The target is the flagellar export chaperone FliS, from Planctomycetota.

Target sequence: MDVVSVYQENAVDTQSRGRLIVMLYDGAIKFLRQAQQCITSNDIPGRNRSINKARDIIFELNTSLNMEQGGRIAQNLRSLYNFIWRYLGDANLKNDPRMLDKVIGMLDDLAGAWRKITA

Starting binder sequence: MSKKFEEIYEALKEKYKDDDDISDDDLEAMAIGQFIAKQVKAVKDGDEDVDEEFLEDYKQFLAAI

The predicted pose of the binder on its target:
């Protein structure tokens, strides 16, 4: 394998991973906004499904972290994802759309950061 | 922790002082999220306001992504 081929493969993998991360963030936000609509329409099963889909995405983001090589930022993101995962459970139990707004805001800020990294 | 992180943490602590669902560890996690988002923006915008310690962490994280 020549050096040029290695660099090309790594560059594509890094951009693809960054775009996947942005897509996961956008997906989680979408499910949380759907959960808010379910709260408005008093659709409790729909709220449960939508919040749990967002929690599954947060779990995927968390388990995908490179804890061996990602350093302090990876450790910090794990702490954030652990909080979001638990807090979404609390929001579900309380049926509270304002708790969902908090998570949406945090995810939106971080998605903006990820877009800047991958641009 | 940097001054910028501590400012974010203290602002969040005041904002959510009456919220029984948010622990001190939760406040730290929330501050982490805001700090990362702000510092990445500063790096990409070319601001001289970037926390030097964050810049080293940022380079390490990008190499591992």
């Amino acid at each position: 394998m020549d050096v040029v081929s290695v660099y090309q493969e790594n560059a594509v993998d890094t951009q693809s991973r960054g775009r996947l991360i942005v897509m996961l963030y956008d997906g989680a936000i979408k499910f949380l906004r759907q959960a808010q609509q379910c709260i408005t329409s008093n659709d409790i099963p729909g709220r449960n499904r939508s919040i749990n889909k967002a929690r599954d995405i947060i779990f995927e983001l968390n388990t995908s972290l490179n804890m061996e090589q990602g350093g302090r930022i990876a450790q910090n993101l794990r702490s954030l994802y652990n909080f979001i995962w638990r807090y979404l459970g609390d929001a579900n139990l309380k049926n509270d759309p304002r708790m969902l707004d908090k998570v949406i805001g945090m995810l939106d800020d971080l998605a903006g950061a990820w877009r800047k990294i991958t641009a | 922790m940097s001054k910028k992180f501590e400012e974010i943490y203290e602002a969040l602590k005041e904002k959510y002082k009456d919220d029984d669902d948010i622990s001190d560890d939760d406040l730290e996690a929330m501050a982490i999220g805001q700090f990362i988002a702000k510092q990445v923006k500063a790096v990409k915008d070319g601001d001289e306001d970037v926390d030097e310690e964050f810049l080293e962490d940022y380079k390490q994280f990008l190499a591992a992504i």

Every structure and binding outcome here is a computer prediction, and none has been measured.

Problem: What's the verdict on K to R at binder position 41, together with L to I at position 62?

Solution: Favourable: predicted binding improves. In the binder's second helix, K41 lies against target K116, whereas R41 reaches target A113 and forms a salt bridge and backbone hydrogen bond with D109. In the third helix, position 62 touches target I117 either way. Arginine's polar contacts may explain the gain, though neither substitution is tested alone. This mutant becomes the template, the best design so far and the basis for further changes.

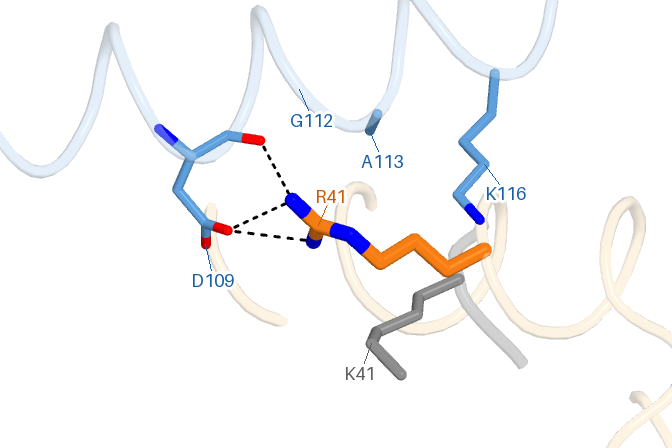
K to R at position 41 near target D109, A113 and K116, with the old side chain gray, the new one orange and target residues blue. These views use one predicted model apiece and draw its polar contacts as dashes; the text follows the consensus of the predictions, so the two can differ.

Problem: Would one anticipate that A to G at position 29 weakens predicted binding relative to the template?

Solution: Yes, much weaker binding is predicted. A29, in the second helix, rests on target F83, while glycine only grazes L80. Removing the methyl group probably costs both hydrophobic contact and helix stability.

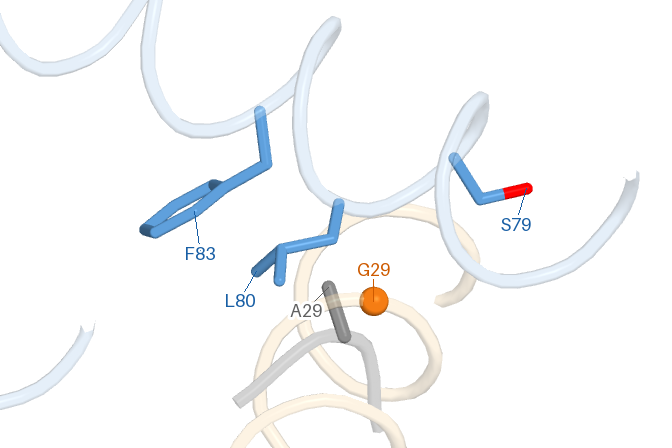
A to G at position 29, near target S79, L80 and F83.

Problem: Is I to D at position 22 predicted to give a stronger binder, a weaker binder or no change?

Solution: A much weaker binder, by prediction. I22, in a binder loop, leans on target K102. Aspartate forms a salt bridge with that lysine and a hydrogen bond with target Y87, but these may not repay the cost of stripping water from a charged group.

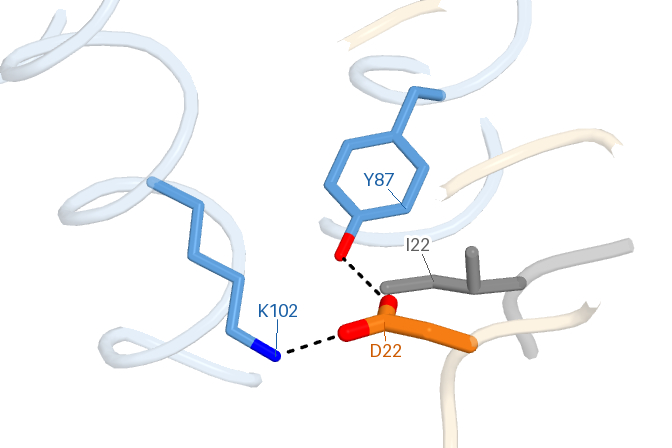
I to D at position 22, near target Y87 and K102.

Problem: What's the verdict on A to D at position 64?

Solution: Unfavourable, with far weaker predicted binding. Near the binder's end, A64 touches target loop residues N66 and Q69, with a backbone hydrogen bond to N66. Aspartate keeps only the Q69 contact, and binder Q60 loses its hold on the same loop, suggesting that the charge unsettles this corner.

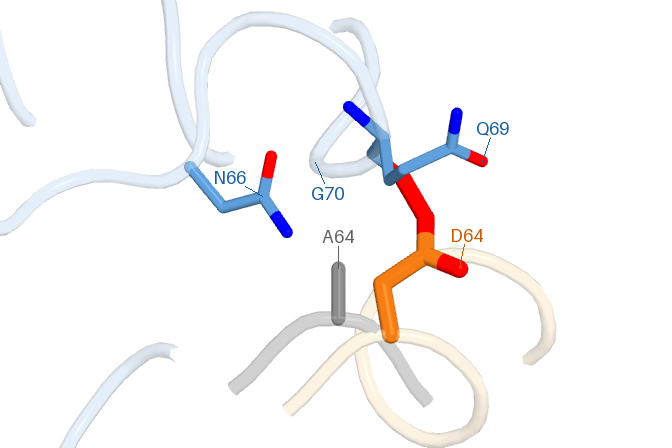
A to D at position 64, near target N66, Q69 and G70.

Problem: Would one expect weaker predicted binding from Y to L at position 16, D to N at 26, K to R at 44 and Q to R at 60?

Solution: Yes, far weaker binding is predicted. L16, in the first helix, almost loses tyrosine's contact with target K102, and N26 gives up a salt bridge to target R86. R44 adds a hydrogen bond to the target's K116 backbone, while R60 keeps one to Q69. The losses may outweigh the gain, but no single substitution can be blamed.

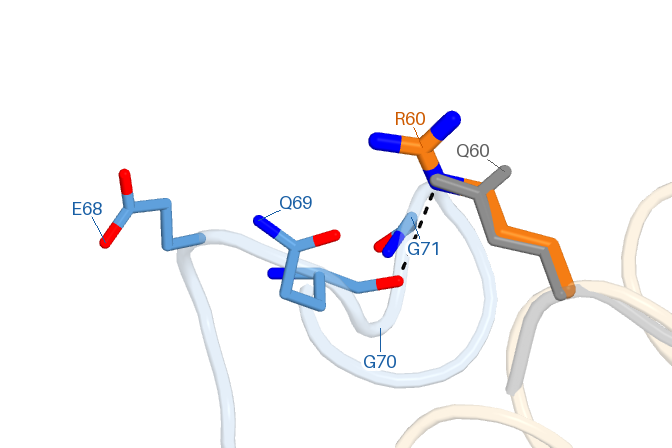
Q to R at position 60, near target Q69, G70 and G71.

Problem: Where do I to M at position 36 and R to Q at 41 together put predicted binding: stronger, weaker or unchanged?

Solution: Much weaker in the model. I36, in the second helix, touches target L77 and L110, but methionine reaches only L77. Q41 lies against target K116 and lacks both of arginine's bonds to D109. Binder D45 also loses its salt bridge to K116. Either substitution could be responsible.

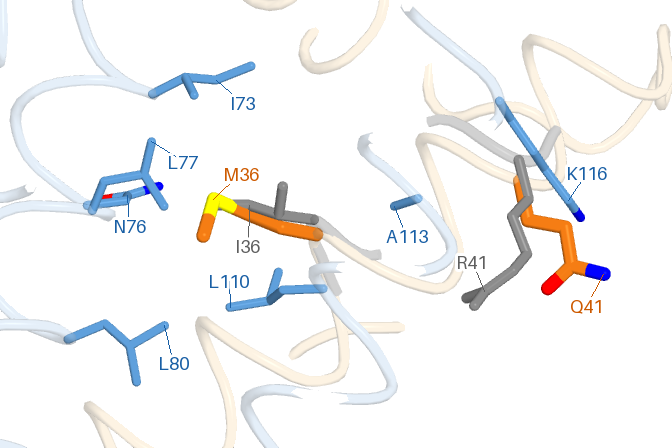
I to M at position 36 and R to Q at 41, near target L77, L110, A113 and K116.

Problem: What's the verdict on D to I at position 57?

Solution: Unfavourable: computed binding falls sharply. D57, in the third helix, touches target I73 and forms a salt bridge with R72. Isoleucine scarcely meets I73, and the binder docks differently, so aspartate may help set its orientation.

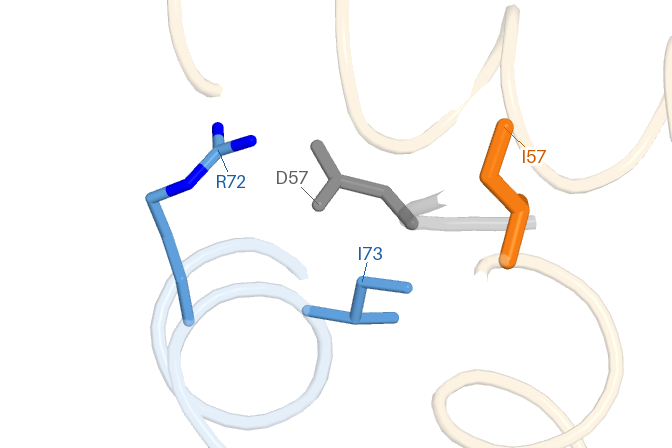
D to I at position 57, near target R72 and I73.

Problem: Would one anticipate weaker modelled binding from R to Y at position 41 with Y to F at 58?

Solution: Yes, weaker binding is predicted. Y41 spreads over target G112, A113 and K116 but loses the bonds to D109. F58, in the third helix, keeps target I117 and adds I73. The extra surface contact may be a poor trade for arginine's bonds, although the two effects are not separated.

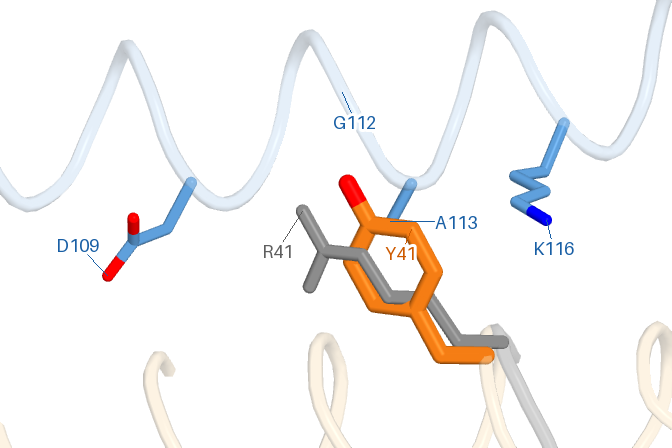
R to Y at position 41, near target D109, G112, A113 and K116.

Problem: Sort A to M at position 29 with F to Y at 61 by predicted binding: stronger, weaker or no change.

Solution: Essentially no predicted change. M29 reaches target S79 and L80 as well as F83, but binder M30 loses F83. In the third helix, Y61 keeps phenylalanine's contacts with target I73, A74, L77 and W114, dropping G70. Gains and losses may cancel, and the template stays.

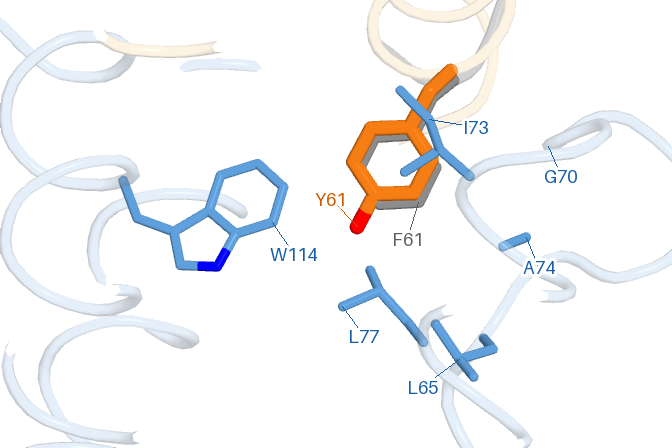
F to Y at position 61, near target I73, A74, L77 and W114.

Problem: What's the verdict on A to T at position 64?

Solution: Neutral. Predicted binding is about the same, so the template stays. Threonine touches target N66 and Q69 without alanine's backbone hydrogen bond. Losing that bond therefore seems insufficient to explain aspartate's result here.

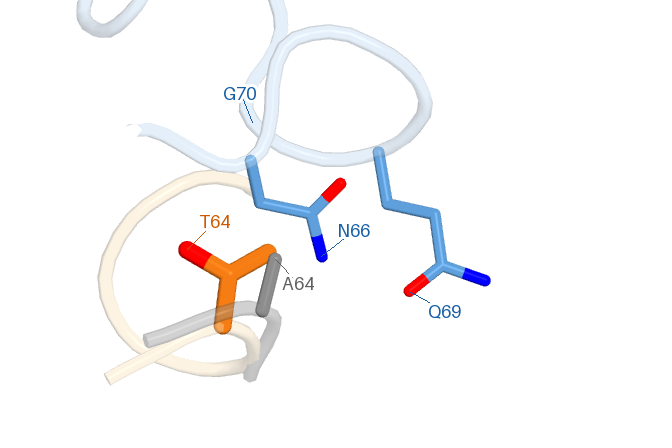
A to T at position 64, near target N66, Q69 and G70.

Problem: Is the mutant with I to T at position 32 expected to bind less well than the template?

Solution: No, comparable binding is expected, and the template stays. Both side chains touch target N76 from the second helix. That polar neighbour apparently has little need for a hydrophobic partner.

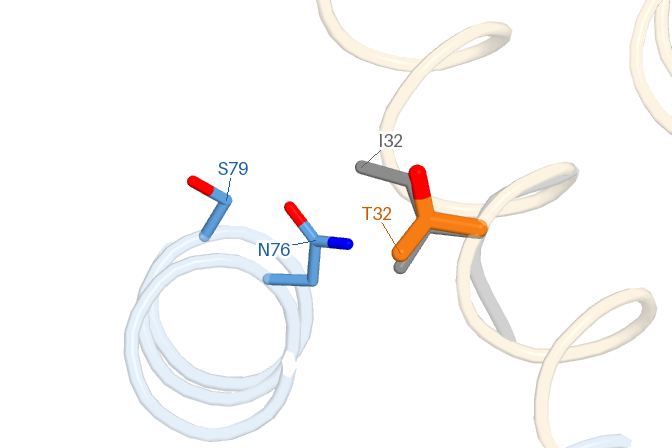
I to T at position 32, near target N76 and S79.

Problem: Is A to T at position 29 modelled as a stronger binder, a weaker binder or no change?

Solution: A stronger binder in the model, and the new template. Threonine keeps target F83 and adds L80, though a few contacts shift elsewhere, including the loss of binder I36 against target L110. A small branched side chain may fill this hydrophobic spot better than alanine.

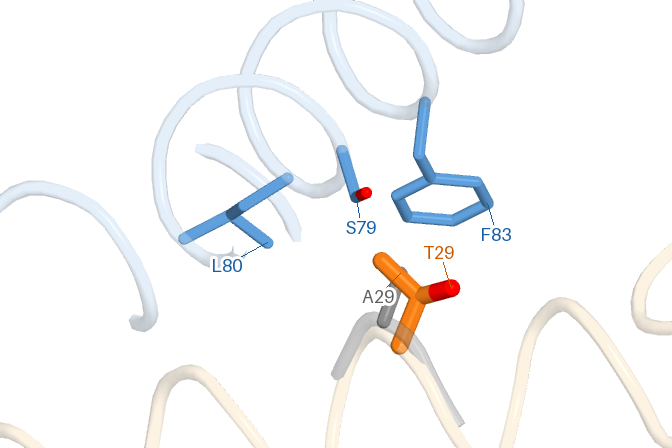
A to T at position 29, near target S79, L80 and F83.

Problem: What's the verdict on I to L at position 22, T to I at 29, D to N at 57 and Q to L at 60?

Solution: Unfavourable, with weaker predicted binding. L22 adds target F83 and Y87, and I29 keeps threonine's partners. However, N57 loses target R72, and L60 loses the hydrogen bond to the target's Q69 backbone. Those losses are plausible causes, but neither is isolated.

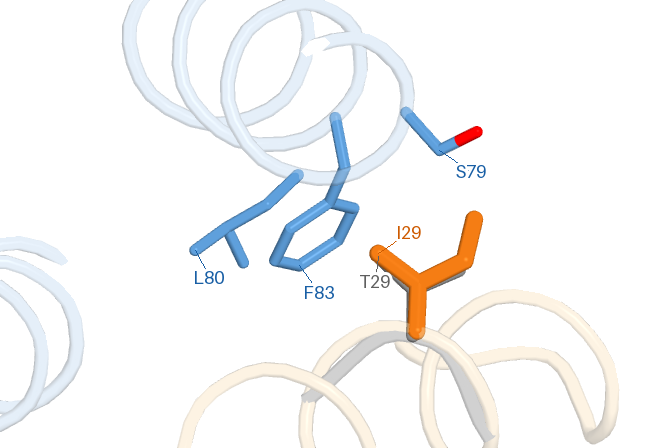
T to I at position 29, near target S79, L80 and F83.

Problem: Would one anticipate weaker computed binding from F to W at position 54?

Solution: No, similar binding is predicted, and the template stays. Either ring touches target I73 from the third helix. The larger one finds no new partner, while binder Y58 loses target I117 and binder I65 loses target R17.

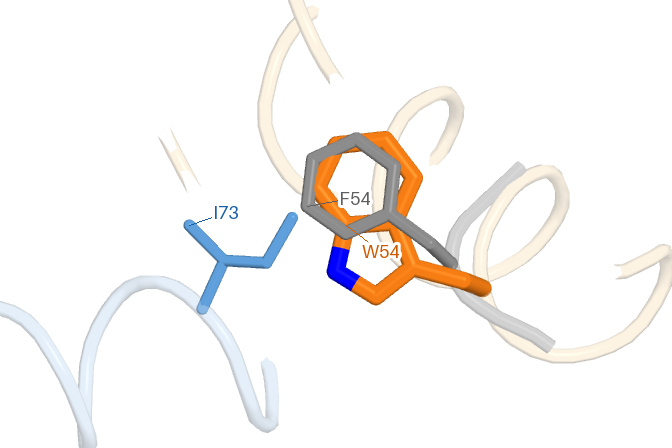
F to W at position 54, near target I73.

Problem: Which predicted bin fits D to L at position 21, E to K at 53, Y to K at 58 and Q to T at 60: stronger, weaker or no change?

Solution: Far weaker, by prediction. The complex is too uncertain for its new contacts to be read. In the template, D21 and E53 form salt bridges with target K94 and R72. Removing one charge and reversing the other could be costly, but that remains a guess.

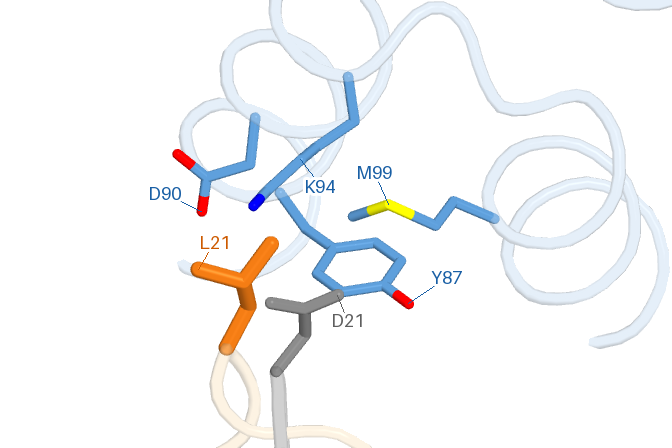
D to L at position 21, near target Y87, D90, K94 and M99.

Problem: What's the verdict on I to K at position 32, K to E at 44, Y to K at 58 and A to T at 64?

Solution: Favourable: predicted binding improves, and all four are kept. K32 still touches target N76, K58 still touches I117, and T64 stays against N66 and Q69 without the backbone hydrogen bond. E44 adds target I117 and replaces a positive charge beside target K116 with a negative one. That could help, though no salt bridge appears there and the contacts do not single out a cause.

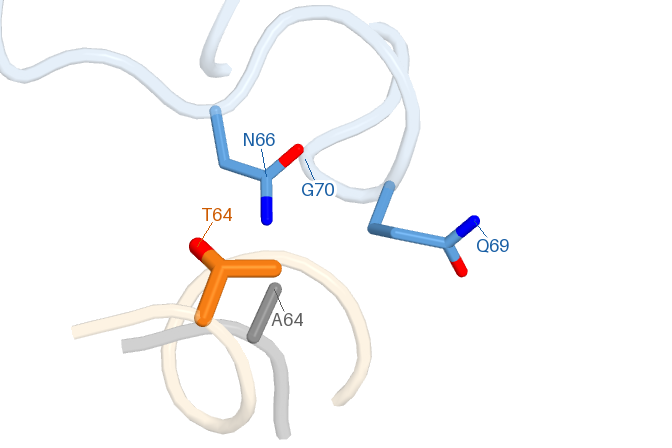
A to T at position 64, near target N66, Q69 and G70.

This last mutant is the best overall, with a confidently modelled interface and far better predicted binding than the start. It carries T29, K32, R41, E44, K58, I62 and T64.

Final binder sequence: MSKKFEEIYEALKEKYKDDDDISDDDLETMAKGQFIAKQVRAVEDGDEDVDEEFLEDKKQFIATI

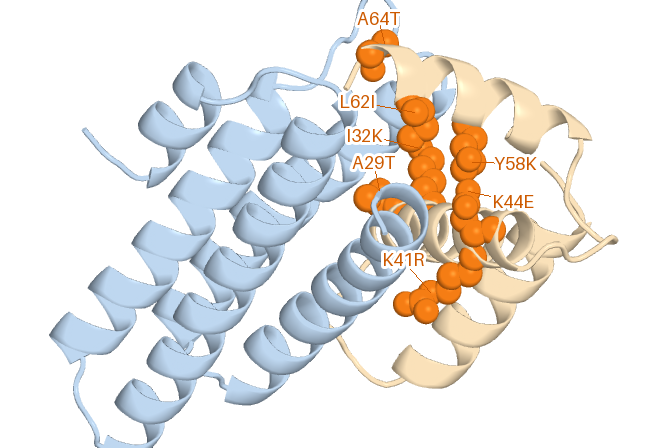
The final complex, with the target pale blue, the binder pale orange and side chains that differ from the start as orange spheres.

The predictions favor a hydrophobic centre ringed by polar contacts. Binder M30, I36, V40 and F61 cover target F83, M106, L77, L110, W114 and I117, although their individual contributions are untested. Position 29 does best with threonine against target L80 and F83, and position 22 prefers isoleucine to aspartate.

Around that centre, the models favor arginine at 41 by target D109 and aspartate at 57 by target R72. Evidence from combined substitutions also supports keeping binder D21, D26 and E53 opposite target K94, R86 and R72, and Q60 beside the target's Q69 backbone. Positions 32, 54 and 64 allow some variety. The clearest things to avoid are glycine at 29, aspartate at 22 or 64, and isoleucine at 57.